# Nanobody mutations against a Tox-REase-7 domain-containing protein

Target, from Actinomycetes: MAGVRAAGTTGESLAGIVKNTTRIPSASGKAAYRIPDELNSSVLGEVKNVGSLGYSSQIRDFHTYAVTNDLEFVLYVRPSTVFRGQLAQLEKYGGVTRVDVPGL

Starting nanobody, numbered sequentially along the chain: QVQLVESGGGLVQAGGSLRLSCAASRSISRGLIVGWYRQAPGKQRELVADISSKGSTNYADSVKGRFTIARDNAKNTAYLQMNSLKPEDTAVYYCNAHAYLLPDGDLWGQGTQVTVSS

The two are predicted to dock like this:
Amino acid sequence: MAGVRAAGTTGESLAGIVKNTTRIPSASGKAAYRIPDELNSSVLGEVKNVGSLGYSSQIRDFHTYAVTNDLEFVLYVRPSTVFRGQLAQLEKYGGVTRVDVPGL
Amino acid sequence: QVQLVESGGGLVQAGGSLRLSCAASRSISRGLIVGWYRQAPGKQRELVADISSKGSTNYADSVKGRFTIARDNAKNTAYLQMNSLKPEDTAVYYCNAHAYLLPDGDLWGQGTQVTVSS
């Protein structure tokens, strides 16, 4: 039963993930560090509640860390989110897994 | 540390077949593109075939219809089936693994010699 998103519901709860607070390095150097929304022994995941999404330095930093640490790289997005440019190609080649989350 | 180990090279008569294997010491199922390049004496290294983690393949025009690339993610191994071999296929074949868009981190095997006699 698809729920109506309630006020105060976080993207992490809608995606069904446990919020991560562990910092990872920013390989691009564009930030002091990054904090992916999900980070466990097999997955690096990030919630992107946006209409469109490209391969930003943040996304590249997450992708780099996932590859280096042998993790699946997952993006939790709206069903309507459009991946653009290099991110669309990355998904086509299997470098990122798209998960559509109704209610974002 | 990650290692790629090729096997299956050798000497074969024109028209024959060989199957190259590339075994990786880490998972190749999570976003790595795996493939083969080859380098003949006096020539530049060239892409022969590669395969994405989702199974999408690319082939050099010179090998289309004769070579087939496959991967077995459970065994962390990729295969190049080479049929209808020609003398011009003679080269050292190198396995490569890389993540699309990440320019530092290509992994290369040591190479395996394929020699096709006429």

All structures and binding outcomes here come from computation rather than experiment.

## Step 1: S to M at position 27, A to R at position 99, L to V at position 101

The reference, meaning the best design so far, is initially the starting nanobody. Its S27 grazes target D70, while in CDR3, A99 packs against target V67 and L101 against target Y55 and Q86. The variant is predicted to be a much worse binder and is dropped. No reliable pose emerges, but arginine may be hard to accommodate beside a valine.

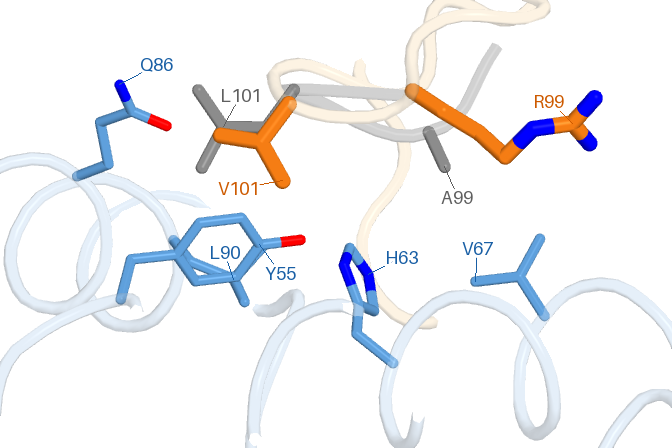
L to V at position 101 and A to R at position 99 near target Y55, V67 and Q86, with old side chains gray, new ones orange and target residues blue. In every panel, a dashed line is a polar contact in that particular model; the text goes by what most predictions agree on, which may be fewer bonds.

## Step 2: R to S at position 30, G to R at position 31

In CDR1, R30 forms a salt bridge and a backbone hydrogen bond with target D70 and packs against L71; G31 skims target G94 and G95. Under these mutations, the modelled interface becomes much weaker, and both are discarded. S30 only brushes target G94, while R31 lies against E72, G94 and G95, apparently a poor exchange.

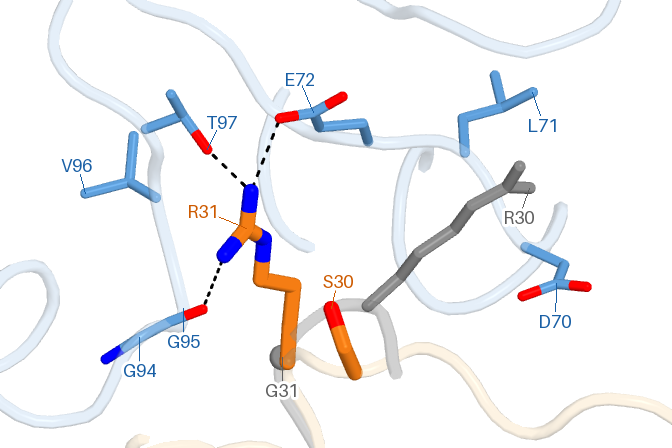
G to R at position 31 and R to S at position 30 near target D70, E72 and G94.

## Step 3: R to Y at position 30, S to T at position 52, Y to D at position 100

Binder R30 pairs with target D70, S52 in CDR2 rests on target Y93, and Y100 packs against target Q89, L90 and Y93. Predicted binding is weaker than that of the reference, which stays. Y30 meets target E72, T52 keeps Y93, and D100 hydrogen-bonds to Q89. A short carboxylate probably covers this partly hydrophobic patch poorly.

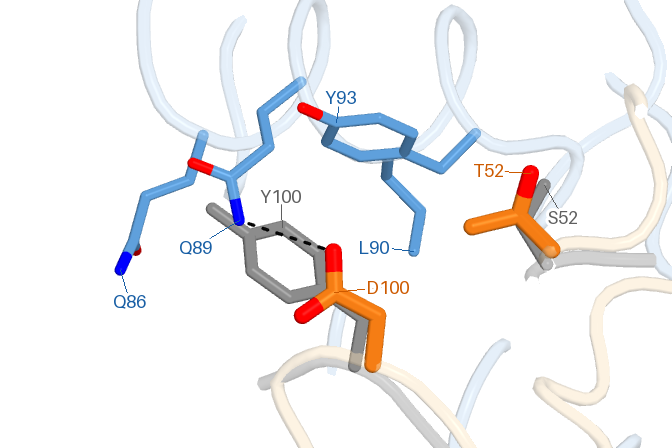
Y to D at position 100 and S to T at position 52 near target Q89, L90 and Y93.

## Step 4: R to K at position 26, S to R at position 52

Binder R26 forms a salt bridge with target D70 and hydrogen-bonds to the V67 backbone; S52 touches target Y93. The computed outcome is strongly negative for binding, so neither mutation is kept. The pose is uncertain, though lysine may not reproduce arginine's hydrogen bonding, and R52 may crowd the target tyrosine.

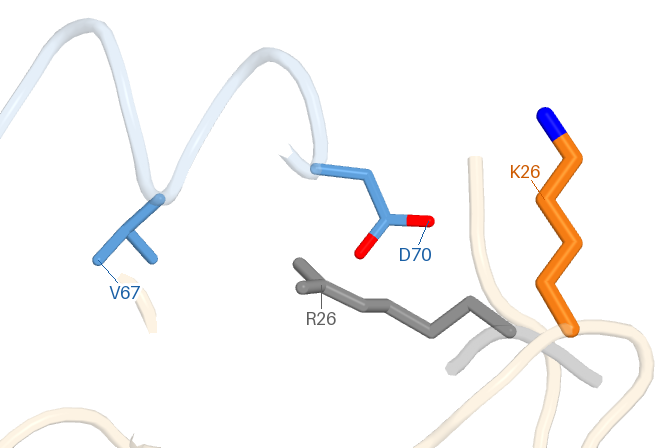
R to K at position 26 near target V67 and D70.

## Step 5: S to R at position 53, A to G at position 99

Binder S53 hydrogen-bonds to the backbone of target Y93 and G94, and A99 contacts target V67. In this variant, the predicted interaction is greatly weakened, and the reference stands. There is no dependable pose to explain it, although the mutations remove a hydroxyl and a methyl group that both engage the target.

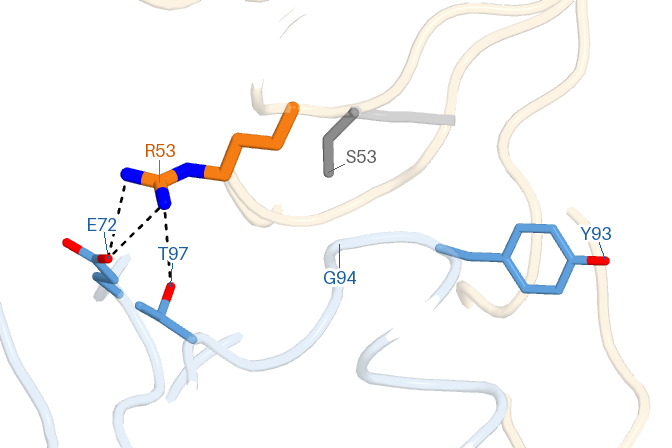
S to R at position 53 near target E72, Y93 and G94.

## Step 6: S to P at position 52, K to Y at position 54, Y to L at position 100

Binder S52 and Y100 both contact target Y93, and K54 hydrogen-bonds to the target's E91 backbone and rests on G94. The change is predicted to be roughly neutral and is not adopted. P52 keeps target Y93, Y54 keeps only G94, and L100 still covers Q89, L90 and Y93. Hydrophobic bulk may therefore suffice at position 100.

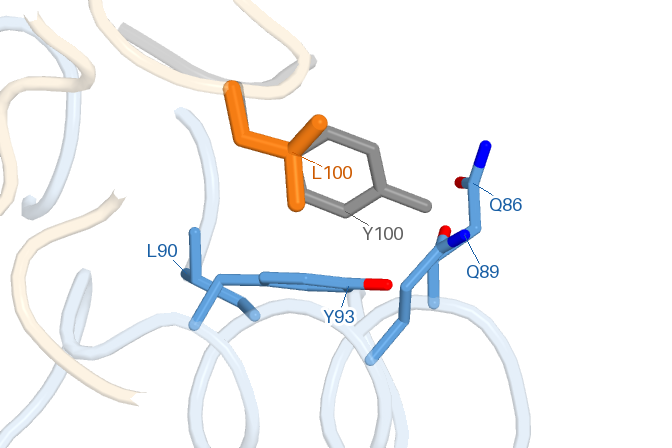
Y to L at position 100 near target Q89, L90 and Y93.

## Step 7: R to K at position 30, S to I at position 53

Binder R30 engages target D70 and L71, while S53 bonds to the target backbone at Y93 and G94. The interface is expected to become weaker, and the pair is set aside. K30 forms a salt bridge with target E72 instead, and I53 merely packs against G94. Isoleucine's lack of a hydroxyl may contribute.

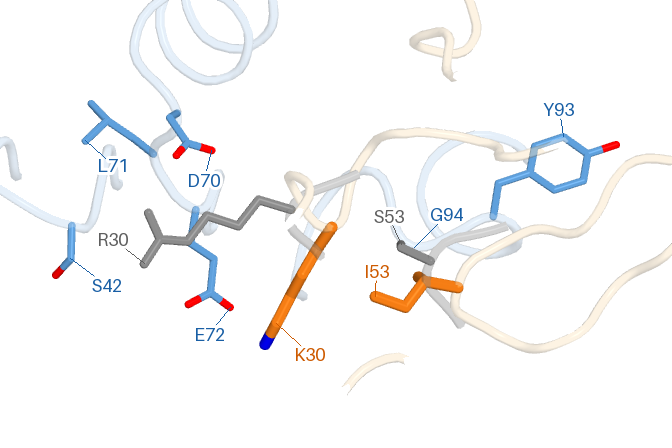
R to K at position 30 and S to I at position 53 near target D70, E72 and G94.

## Step 8: G to A at position 31, S to P at position 52, L to F at position 102

Binder G31 lightly contacts target G94 and G95, S52 meets Y93, and L102 in CDR3 lies on the target helix at H63 and V67. Modelled binding falls far below that of the reference, which is retained. No convincing pose results. P52 is tolerated in step 6, so suspicion leans toward the other mutations.

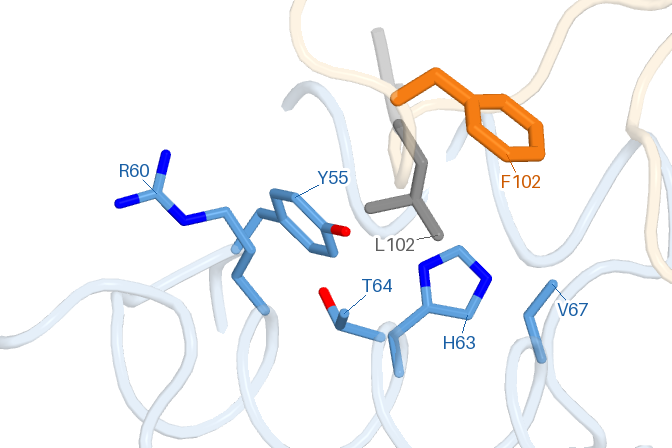
L to F at position 102 near target H63, T64 and V67.

## Step 9: L to G at position 32, Y to F at position 100

Binder L32 just reaches target V67, and Y100 covers target Q89, L90 and Y93. Against the reference, the computed result is sharply negative for binding, and the variant is dropped. It has no reliable pose; glycine might loosen CDR1, whereas phenylalanine removes only a hydroxyl.

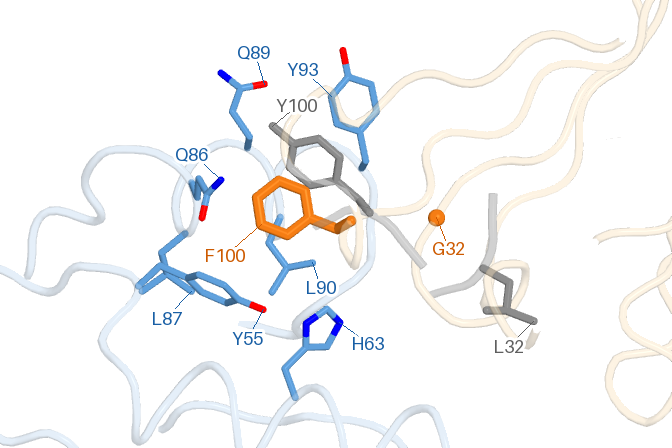
Y to F at position 100 and L to G at position 32 near target Q89, L90 and Y93.

## Step 10: S to R at position 53, L to H at position 102

Binder S53 bonds to the target backbone at Y93 and G94, and L102 packs against target H63 and V67. The predicted interaction is greatly weakened, so neither mutation continues. R53 forms a salt bridge with target E72, and H102 hydrogen-bonds to Y55, H63 and T64 but leaves V67. These polar contacts may not repay the cost of shedding water and losing leucine's packing.

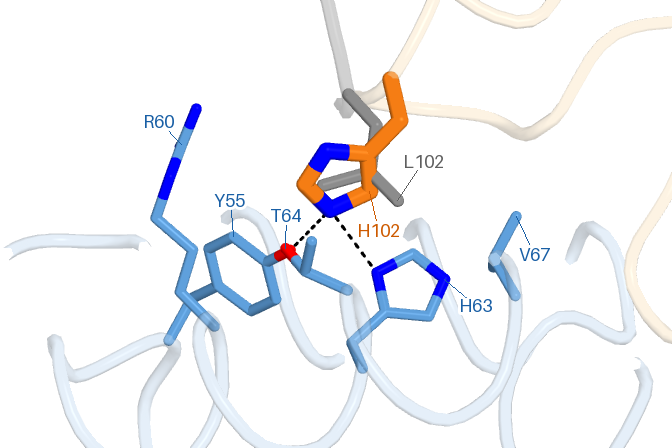
L to H at position 102 near target Y55, H63, T64 and V67.

## Step 11: R to Q at position 30, Y to F at position 100

Binder R30 pairs with target D70, and Y100 sits on target Q89, L90 and Y93. The model suggests a worse binder, which is not kept. F100 preserves that packing, but Q30 only grazes target E72, G94 and T97, and binder S53 loses its bond to target G94. The cost may lie in giving up arginine's contacts with little in return.

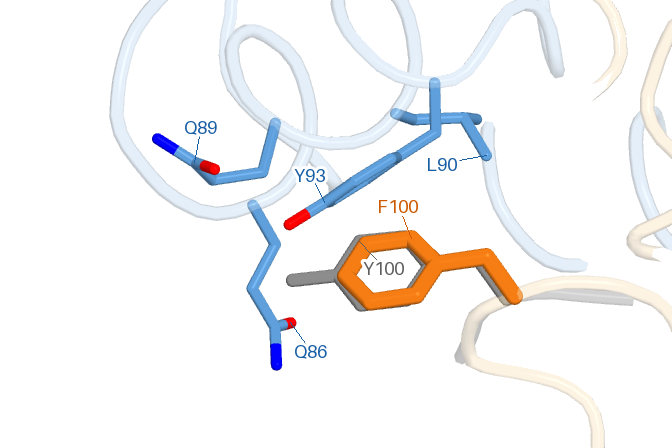
Y to F at position 100 near target Q89, L90 and Y93.

## Step 12: R to W at position 30, I to L at position 33, A to V at position 99

Binder R30, I33 and A99 contact target D70, Y93 and V67, respectively. Under these mutations, the predicted interface becomes far weaker, and the reference is unchanged. Without a trustworthy pose, the cause cannot be assigned.

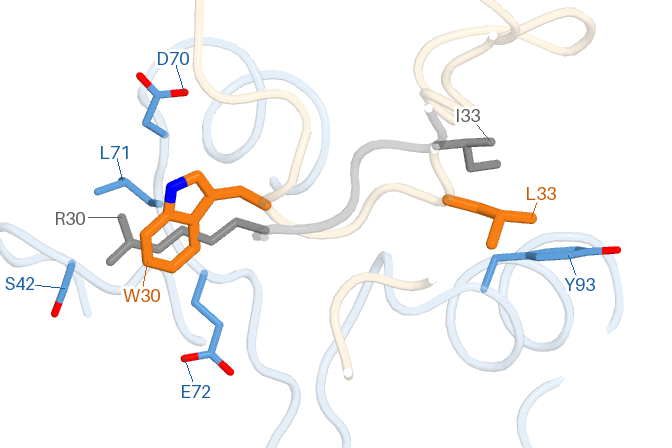
R to W at position 30 and I to L at position 33 near target D70, L71 and Y93.

## Step 13: R to M at position 26, L to Y at position 101

Binder R26 engages target V67 and D70, and L101 packs against target Y55 and Q86. Computed binding is much weaker than that of the reference, and both mutations are discarded. The pose is unresolved, but methionine cannot form a salt bridge, and tyrosine may fit leucine's site poorly.

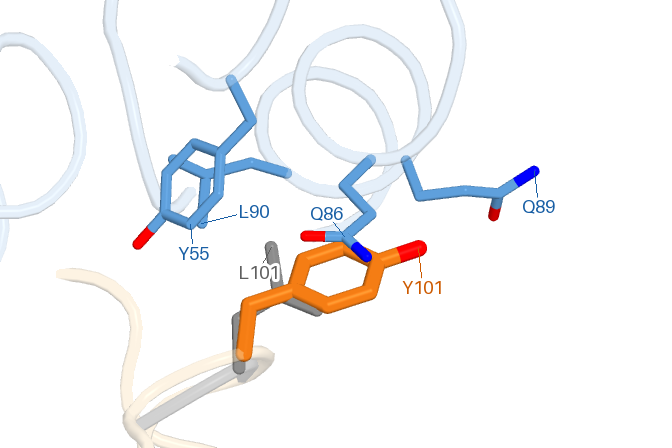
L to Y at position 101 near target Y55 and Q86.

## Step 14: G to L at position 31, S to T at position 53, L to W at position 102

Binder G31 and S53 lie by target G94, and L102 rests on target H63 and V67. The computed outcome is strongly negative for binding, and none is carried forward. No dependable pose is found; each side chain grows, so crowding is plausible.

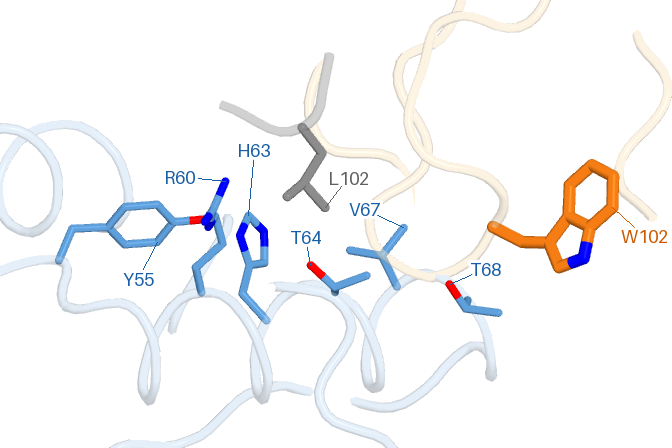
L to W at position 102, laid onto the reference pose, near target H63, T64 and V67.

## Step 15: R to I at position 30, G to F at position 105

Binder R30 engages target D70 and L71, while G105 in CDR3 has no steady contact. The predicted interaction is strengthened, and this variant becomes the reference. I30 packs against target E72, and F105 covers T64, V67 and T68 on the target helix. That newly buried surface plausibly drives the gain, though neither mutation is tested alone. The R30 salt bridge appears dispensable in this combination.

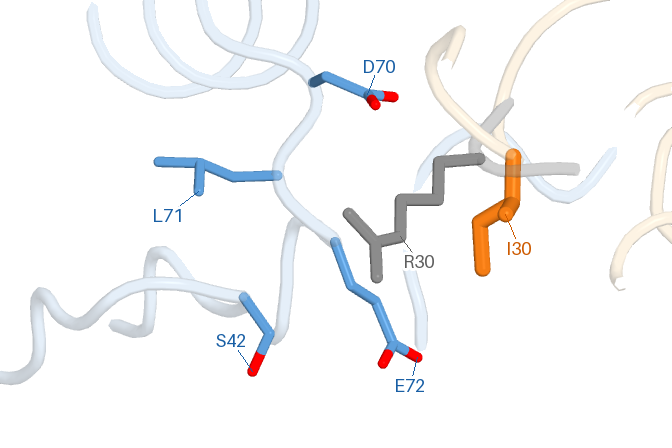
R to I at position 30 near target D70, L71 and E72.

## Step 16: I to Y at position 30, G to W at position 31

Binder I30 rests on target E72, and G31 skims target G94 and G95. The variant is predicted to be a much worse binder and is dropped. Y30 packs against target D70, L71 and E72, and W31 against V67. The added contacts do not explain the loss; adjacent large rings might strain the loop.

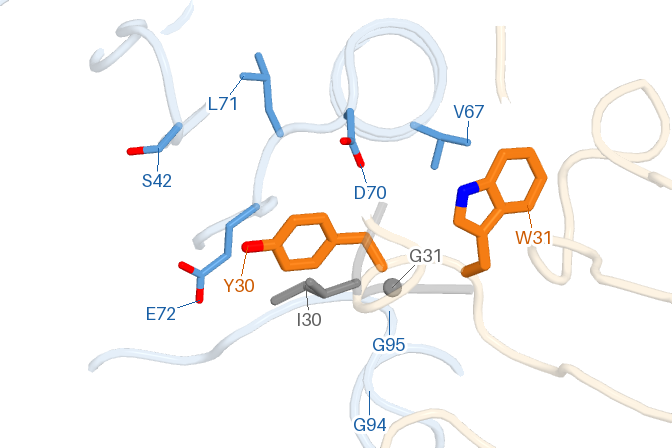
I to Y at position 30 and G to W at position 31 near target V67, D70, L71 and E72.

## Step 17: G to H at position 31, L to Y at position 32, D to E at position 104

Binder G31 brushes target G94 and G95, L32 grazes V67, and D104 has no steady partner. The modelled interface becomes stronger, and all three mutations enter the reference. H31 packs against target A66, V67 and G95 and hydrogen-bonds to the backbone of L71 and G95. Y32 still only grazes target V67, while E104 forms a salt bridge with target R60. Histidine's compact polar ring and glutamate's longer reach may both help, despite binder S53 losing target G94 and L102 losing T64.

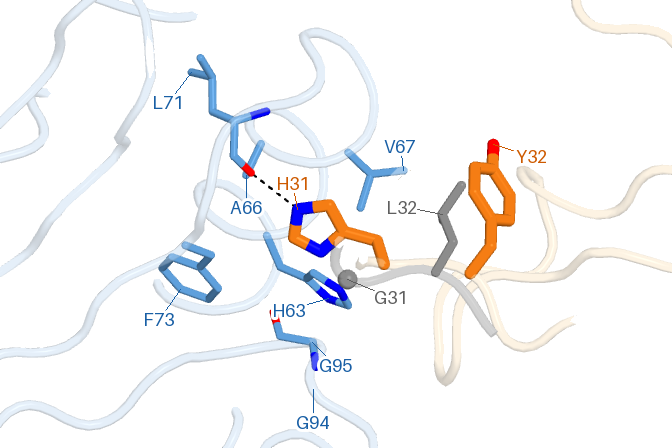
G to H at position 31 and L to Y at position 32 near target A66, V67, L71 and G95.

## Step 18: S to V at position 56, N to D at position 58

Neither CDR2 residue steadily touches the target. Predicted binding is stronger than that of the reference, and both mutations are carried forward. V56 packs against target K92 and Y93, while D58 makes no lasting contact. Binder S52 and S53 gain hydrogen bonds to the target's Y93 backbone, and Y32 settles on target V67. Valine probably helps seat CDR2 around the tyrosine.

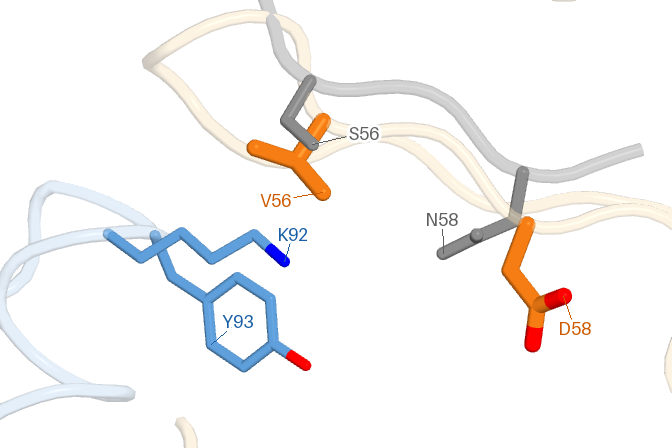
S to V at position 56 and N to D at position 58 near target K92 and Y93.

## Step 19: S to A at position 52, D to N at position 58, A to V at position 99

Binder S52 packs against target Y93 and bonds to its backbone, D58 has no steady partner, and A99 now only grazes target V67. The computed outcome is about flat for binding, so the reference stays. A52 keeps the packing without the bond, and N58 remains unengaged. V99 packs against target V67 as binder Y32 and L102 lose it, and L102 regains target T64, suggesting an even trade.

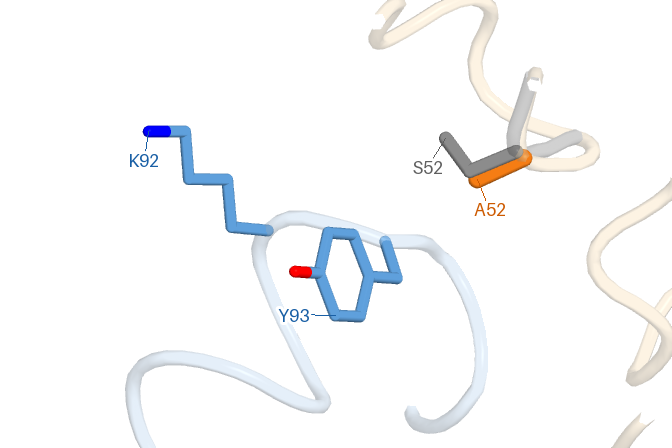
S to A at position 52 near target K92 and Y93.

## Final design and target preferences

The best design comes from step 18, with a confidently modelled interface and far better predicted binding than the start: QVQLVESGGGLVQAGGSLRLSCAASRSISIHYIVGWYRQAPGKQRELVADISSKGVTDYADSVKGRFTIARDNAKNTAYLQMNSLKPEDTAVYYCNAHAYLLPEFDLWGQGTQVTVSS

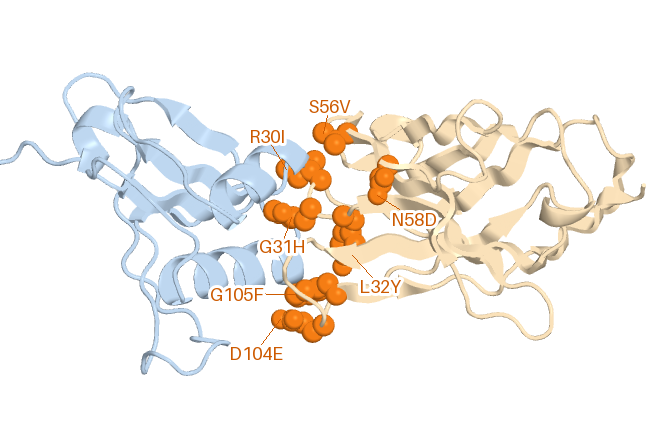
The final complex, with the target pale blue, the binder pale orange and side chains that differ from the start as orange spheres.

The predictions favor covering two target patches. The helix from R60 to T68, centered on V67, takes binder H31, Y32, L102 and F105. The region around Y93 takes binder I33, V56 and a large hydrophobic residue at position 100, while small hydroxyl side chains at 52 and 53, along with K54, bond to the target backbone. Binder L101 adds packing against target Y55 and Q86, and I30 against E72.

Improvements come in variants that fill previously unused positions (31, 56 and 105) with hydrophobic or compact ring side chains. Salt bridges look less decisive, since even that of binder E104 is not among the final steady contacts.

The predictions disfavor arginine at binder positions 52, 53 and 99, aspartate at 100, glycine at 32 or 99, and replacing R26, L101 or L102. At position 31, histidine is the only replacement found in an improved variant. Because mutations are always tested together, each preference remains an inference.